Fitting a helical minibinder to a DUF596 protein

How do you cover a surface that mixes exposed aromatic rings with acidic side chains? The rings favor nonpolar company, while the carboxylates are costly to bury without a polar partner. That is the problem posed by this site on a DUF596 domain-containing protein from Spirosoma, approached here with an 83-residue, three-helix minibinder.

Target sequence: MTLSIDTYTSIIDHLKSQFFATGELWAVTAYANDYGIIGDYTSYKNRIDLFSSVLEEILRMKEARVGSKGEFLSGSPEEQDTQFKNAFPTTLEEMNEKAAYWWYLDECPGGLVWYTDIDDNEFETSPTGDGRFYLWT

Starting binder: PERREKLFLEYLSRVKDSLAEIAEENPSLGDYFEDVKDEIEQWQAVVDDDDATEEEKRDVMRKYNKAMRKFAKALSAEEEARQ

Computed backbone of the complex, before any changes:
């Protein structure tokens, strides 16, 4: 699925405003209609499709990376999104039971690591050759 | 913007309630839950505080994630022990 650039920007700015991670992106998919997105978001498939669309856009726009335990996930945005699709619990019922903590389990591919221009030694950052730092969630 | 804040505060409350139920069913997770609960309540307070700095927001987010990782690791260990 493809959303307008304004819709992507609205969701991504919300996530970035509090340094939210993939669990909070999942929460956003339950409230998709508040972003003007048309569809039935009681549907597990529709929530996964929206999650995937926004995650791929975050990665394409280079707003964040996916990382776990100090290591970044490899692959294209689409390959990383496929890892999430393969890792989600099979049923919505199971996902609803686990939604609070699933994002921190080993079966989850990782969390969002936001790019930041802040050089602040008090935070988990990893400088790069491009002068950017990363804020680990 | 006020609606997004309200939705986020409701989200944190649902996380707290969900984890509380798990801790009630698994008493060994009690201390881990108390740590996460404390960070959830701190994050809720920071969201409500119009004077909260960006540094305070980042700090509570990191402490919350750290507490959550410890909870999830302890829960996984508990589930493995019950096989």
């Amino acid at each position: 699925m493809t959303l307008s650039i304004d819709t992507y920007t609205s969701i991504i700015d919300h996530l970035k405003s509090q340094f939210f991670a993939t669990g909070e992106l999942w929460a956003v998919t339950a409230y998709a209609n508040d972003y003007g997105i048309i569809g039935d978001y009681t549907s597990y498939k529709n929530r996964i499709d929206l999650f995937s669309s926004v995650l791929e856009e975050i990665l394409r726009m280079k707003e964040a990376r996916v990382g776990s335990k100090g290591e970044f996930l490899s692959g294209s945005p689409e390959e990383q999104d496929t890892q999430f699709k393969n890792a989600f619990p099979t049923t919505l019922e199971e996902m609803n039971e686990k939604a609070a903590y699933w994002w921190y389990l080993d079966e989850c591919p990782g969390g969002l690591v936001w790019y930041t221009d802040i050089d602040d030694n008090e935070f988990e950052t990893s400088p790069t050759g491009d002068g950017r730092f990363y804020l680990w969630t | 913007p006020e609606r997004r804040e309200k939705l986020f505060l409701e989200y944190l409350s649902r996380v707290k309630d969900s984890l509380a139920e798990i801790a009630e069913e698994n008493p060994s997770l009690g201390d881990y839950f108390e740590d996460v609960k404390d960070e959830i309540e701190q994050w809720q307070a920071v969201v409500d505080d119009d004077d909260a700095t960006e540094e305070e927001k980042r700090d509570v987010m990191r402490k919350y994630n750290k507490a959550m990782r410890k909870f999830a690791k302890a829960l996984s260990a508990e589930e493995e022990a019950r096989q």

Every structure and effect on binding below is computed, not measured. Each step makes paired replacements in the binder and compares the result with the running best, initially the starting design.

Step 1. Y11M/D59G changes Y11 in helix 1, which hydrogen-bonds to target E24 and lies against A27, and D59 in helix 3, which has no stable partner. Introducing the pair keeps predicted affinity about level, so the running best stands. M11 only grazes E24 and A27, suggesting that the tyrosine's hydrogen bond is dispensable here.

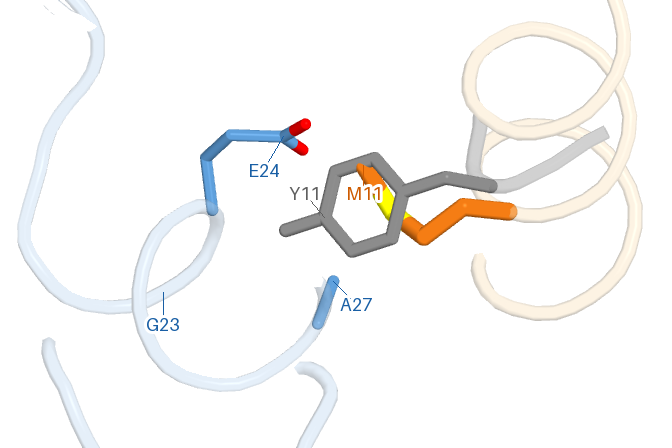
Y11M near target G23, E24 and A27, with the old side chain gray, the new one orange and target residues blue. Dashes in these pictures mark polar contacts in a single prediction; the description keeps to bonds found in a majority of the models.

Step 2. L7A/E55Q alters L7, resting on target Y31, and E55, which sits near the like charge of target E122. The double mutation spares predicted affinity and is not carried forward. Alanine still reaches Y31, and Q55 brushes target D120. Removing the possible repulsion brings no evident net benefit.

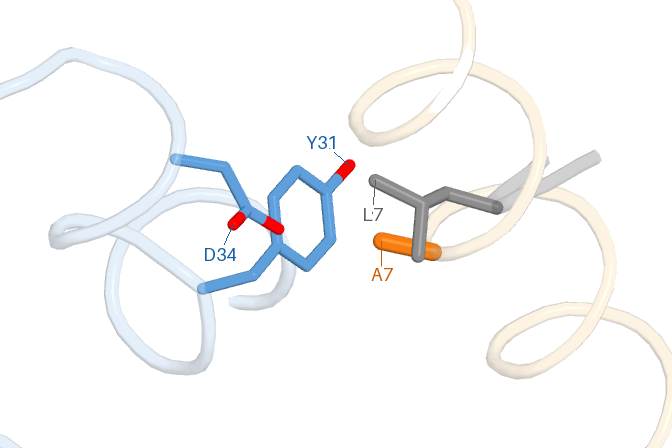
L7A beside target Y31 and D34.

Step 3. R58E/R69Q replaces two helix 3 arginines. R58 lies across target F19, F123 and L135 and salt-bridges to D120, while R69 rests on target Y104 and hydrogen-bonds to the T137 backbone. If both replacements are made, the binder is expected to bind worse, so they are dropped. E58 hydrogen-bonds to target T116 but brings negative charge near D120, and Q69 loses the backbone bond. Either could explain the decline.

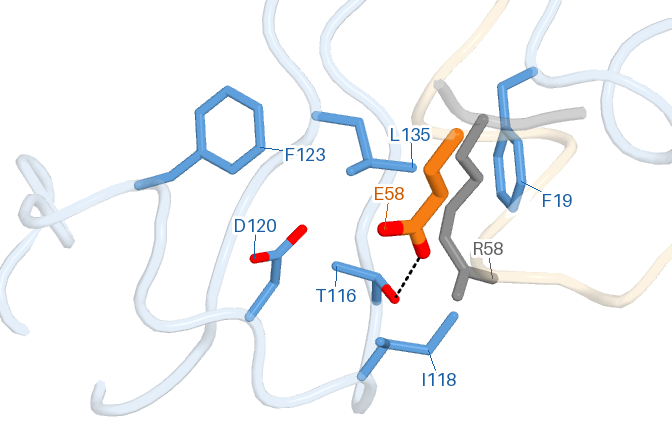
R58E among target F19, T116, I118, D120, F123 and L135.

Step 4. L7M/R58Y revisits L7, on target Y31, and R58, with its nonpolar contacts and bridge to target D120. The variant is predicted to match the running best, which stays. M7 keeps Y31, and Y58 meets target F19 and F123 without the bridge, so that ion pair appears optional.

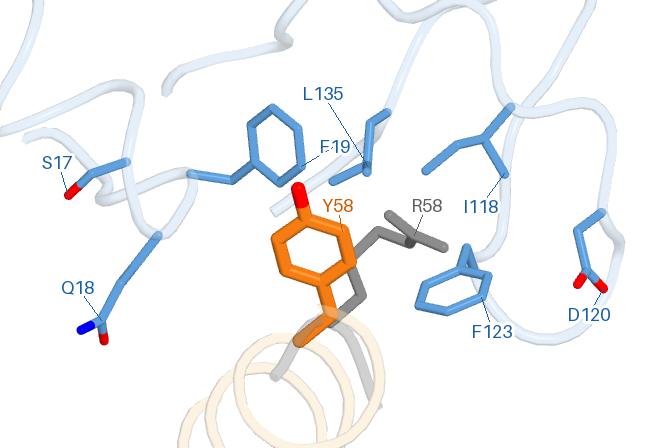
R58Y with target F19, I118, D120, F123 and L135.

Step 5. F8L/M61E changes F8, which contacts target F20, and M61, nestled against target F19, L135 and T137. The result is a looser binder than the running best in the prediction and is discarded. L8 has no lasting contact, and E61 shifts to F20. Both the lost ring and a carboxylate in nonpolar surroundings are plausible costs.

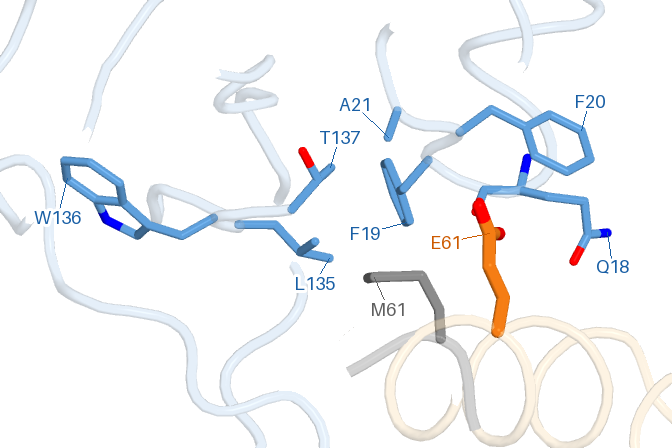
M61E near target F19, F20, L135 and T137.

Step 6. R58K/L75I replaces R58, the partner of target D120, and L75, which leans on target Y101. With these replacements, the modelled hold is essentially unchanged, as is the running best. K58 touches target F19 and F123 without bridging, and I75 keeps Y101. Binder Y11 also loses its bond to target E24, again without apparent penalty.

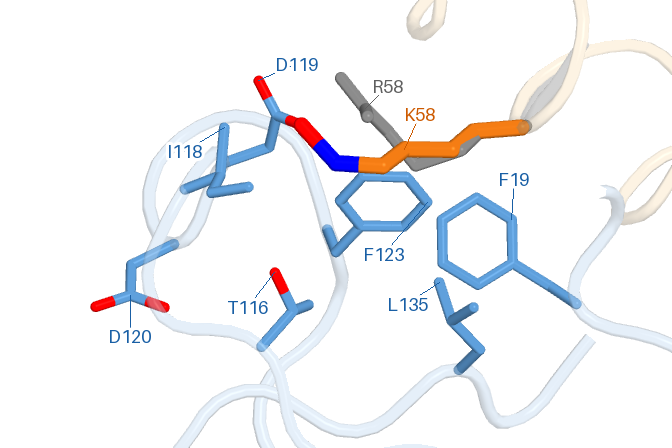
R58K alongside target F19, D120, F123 and L135.

Step 7. Y64N/R69K changes Y64, which skims target Y104, and R69, which contacts that ring and the target T137 backbone. Introducing them lowers predicted affinity, and neither is kept. N64 has no regular partner, and K69 retains Y104 but loses the backbone bond, as glutamine did. Charge alone may not substitute for arginine's hydrogen-bonding geometry, although Y64N could also be responsible.

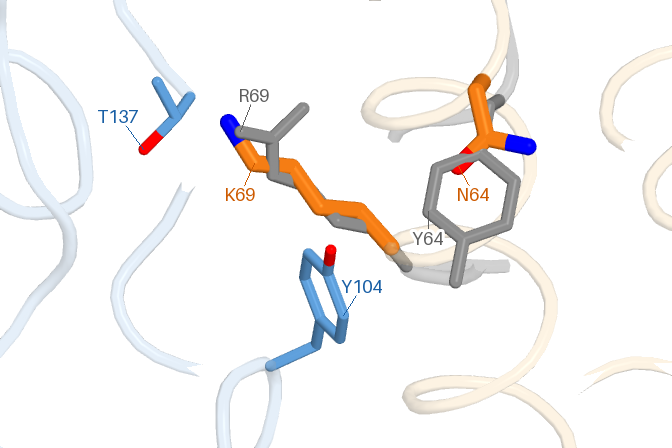
R69K and Y64N by target Y104 and T137.

Step 8. S18K/R58L alters S18 in helix 1, just within reach of target E97 and A100, and R58, spanning target F19, F123, L135 and D120. The double mutation boosts predicted affinity and becomes the running best. K18 lies against E97 and A100 and salt-bridges to E97, while L58 settles on L135. The new bridge is an attractive explanation, but its share cannot be separated from the leucine's.

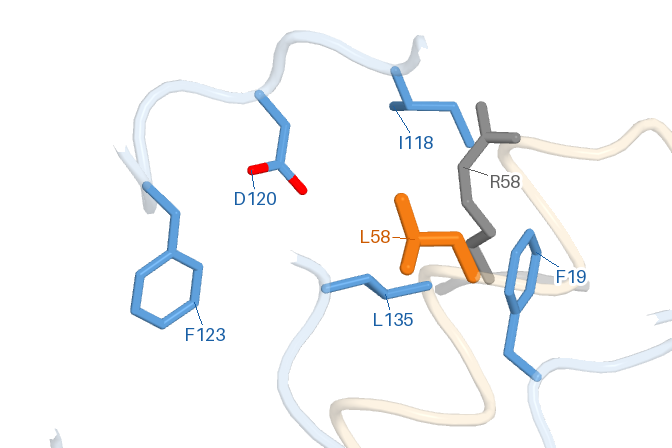
R58L amid target F19, I118, D120, F123 and L135.

Step 9. F8M/N65H changes F8, on target F20, and N65, which hydrogen-bonds to target Y104 and contacts T137. If these are added, the binder is expected to bind better, and both carry forward. M8 reaches target E24 as well as F20, H65 preserves asparagine's interactions, and binder Y11 regains its bond to E24. A flexible methionine may help seat helix 1, while histidine offers a ring without sacrificing hydrogen bonding.

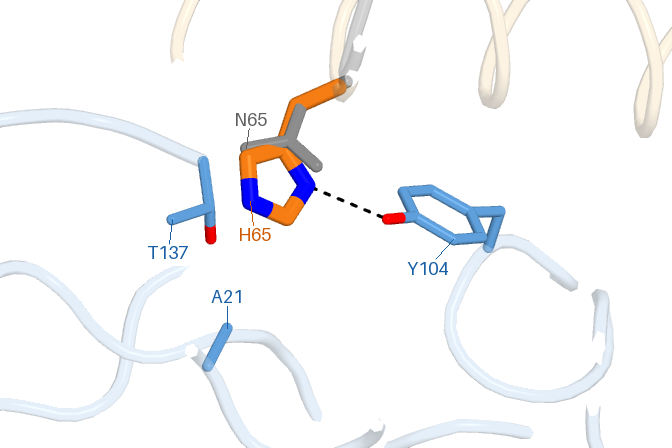
N65H next to target A21, Y104 and T137.

Step 10. V15A/M61E changes V15, against target A100, and M61, against target F19, L135 and T137. This variant shows a predicted affinity loss and is set aside. The binder adopts a different pose, with A15 on target Y101 and E61 hardly touching F20. Glutamate at 61 has now accompanied a decline with two different partners, suggesting that it suits this spot poorly.

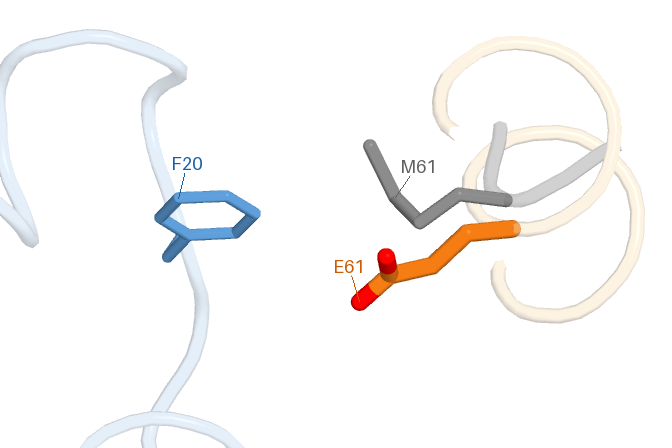
M61E near target F20, with the old binder laid onto the new pose.

Step 11. E54R/M61S replaces E54, which contacts target F19 and I118, and M61, on target F19, L135 and T137. The result is a tighter binder by prediction and takes over as the running best. R54 stays on F19, and S61 touches F19 and hydrogen-bonds to its backbone. Binder L58 also gains target T116, and binder R62 gains L135. A small polar side chain may let helix 3 settle, and the charge reversal may suit the acidic target.

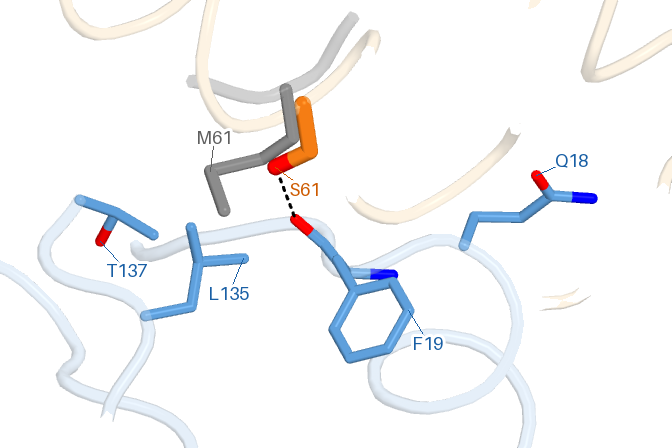
M61S with target Q18, F19, L135 and T137.

Step 12. R4H/S61G changes R4, which hydrogen-bonds to target S10 and the D34 backbone and rests on Y35, and S61, bonded to the target F19 backbone. With this pair, the modelled hold loosens sharply, so the running best remains. H4 keeps S10 and Y35 and adds H14 but loses the D34 bond, and G61 has no persistent contact. The missing backbone bonds may both matter, and glycine may also destabilize the helix.

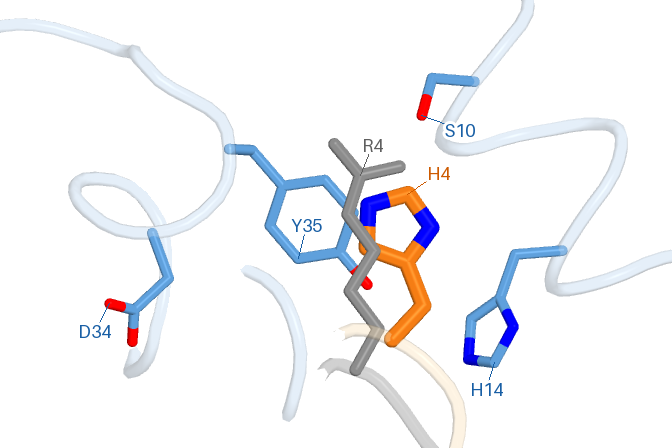
R4H among target S10, H14, D34 and Y35.

Step 13. Y11I/L58T alters Y11, on target E24 and A27, and L58, now covering target F19, T116, I118 and L135. Introducing them greatly lowers predicted affinity, and they are dropped. I11 keeps only A27, T58 keeps F19 and L135, and binder R3 and L7 no longer lie against target D34. Since methionine at 11 was tolerated, the lost hydrogen bond seems an insufficient explanation. Both newcomers are beta-branched, which may strain their helices.

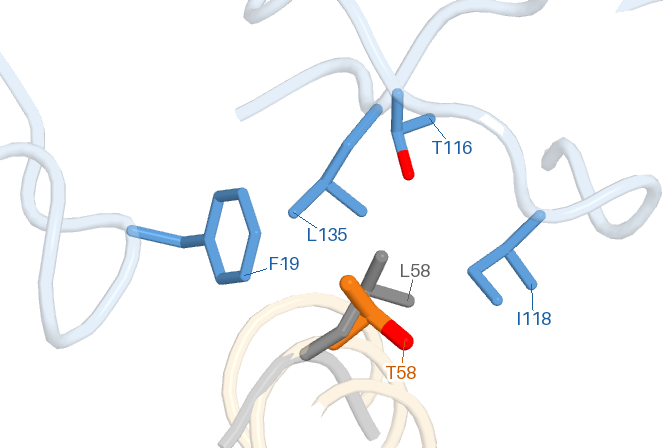
L58T facing target F19, T116, I118 and L135.

Step 14. K57F/R62M changes K57, along target Q18 and F19, and R62, along target D120 and L135. The double mutation compromises predicted affinity and is not retained. F57 keeps the same partners, M62 trades D120 for F123, and binder R69 loses a salt bridge to target E122. Removing positive charge near this acidic loop may be the cost.

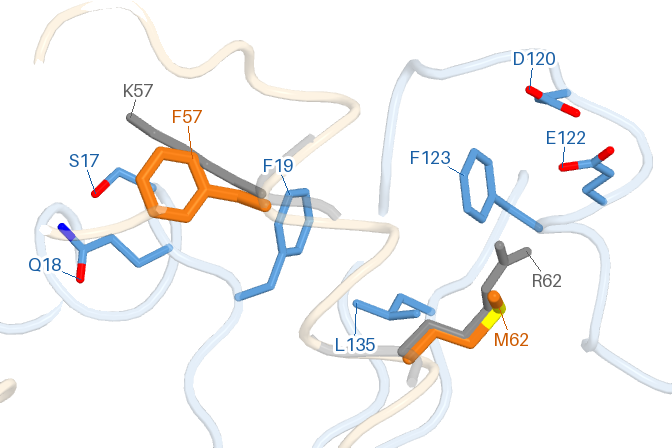
K57F and R62M near target Q18, F19, D120, E122, F123 and L135.

Step 15. L58P/H65F replaces L58, on the patch around target F19 and L135, and H65, hydrogen-bonded to target Y104. If both are made, the binder is expected to bind worse, leaving the running best in place. P58 still covers much of the patch, and F65 adds target A21 but cannot hydrogen-bond to Y104. That loss, or proline disturbing helix 3, could be responsible.

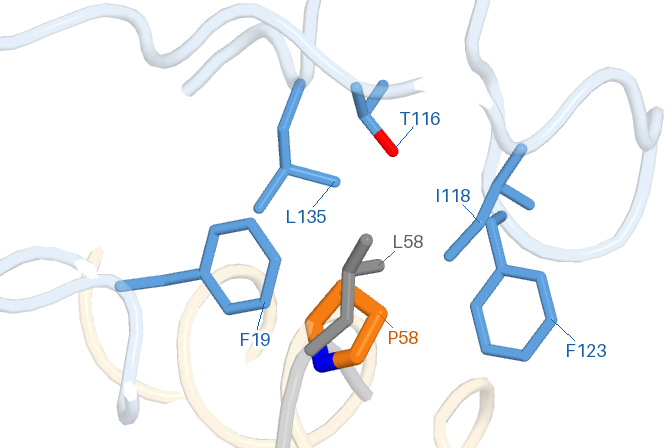
L58P against target F19, T116, I118, F123 and L135.

Step 16. K57R/L58G changes K57, on target Q18 and F19, and L58, on target F19, T116, I118 and L135. Predicted affinity comes out about even, and the running best stays. R57 adds a hydrogen bond to Q18, while G58 scarcely meets the target. Either the new bond compensates, or leucine contributes less than its contacts suggest.

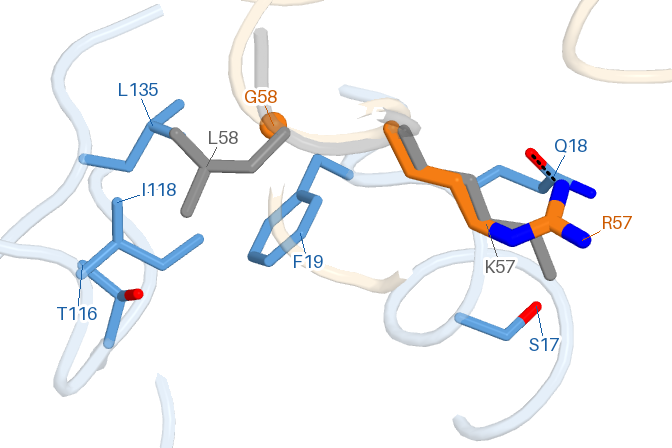
L58G and K57R beside target Q18, F19, T116, I118 and L135.

The best design overall comes from step 11 and carries F8M/S18K/E54R/R58L/M61S/N65H. It is predicted to bind far better than the start, with a confidently modelled interface.

Final binder: PERREKLMLEYLSRVKDKLAEIAEENPSLGDYFEDVKDEIEQWQAVVDDDDATREEKLDVSRKYHKAMRKFAKALSAEEEARQ

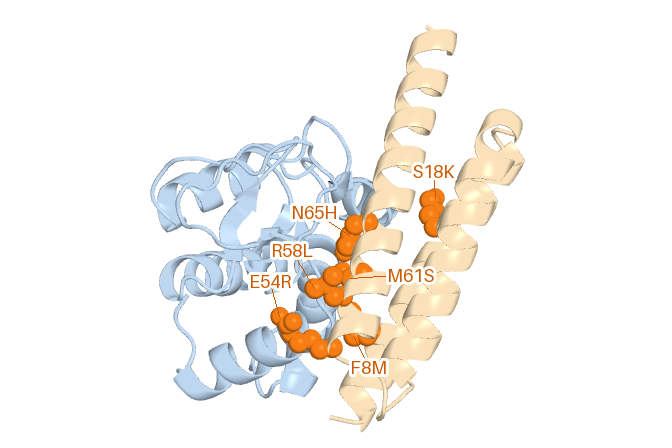
The final complex, with the target pale blue, the binder pale orange and side chains that differ from the start as orange spheres.

So what does this target want? Because the replacements came in pairs, preferences at single positions remain inferences. On binder helix 1, the predictions favor arginine at 4 for target S10, D34 and Y35, methionine at 8 over F20, and lysine at 18 for E97. Position 7 accepts small or large nonpolar side chains, and position 11 tolerates tyrosine or methionine.

On helix 3, they favor serine at 61 for the target F19 backbone, histidine at 65 for Y104, and arginine at 69 for the T137 backbone and E122, while binder M68, A72 and L75 cover target Y101 and Y104. Positive side chains at 54, 57 and 62 fit the favored design. Position 58 carries leucine but appears fairly permissive.

The predictions argue against glutamate at 58 or 61, glycine at 61, beta-branching at 11 and 58 together, proline within helix 3, and giving up the hydrogen bonds at 65 and 69. Overall, they favor covering the target's rings while keeping polar partners for its exposed backbone and carboxylates.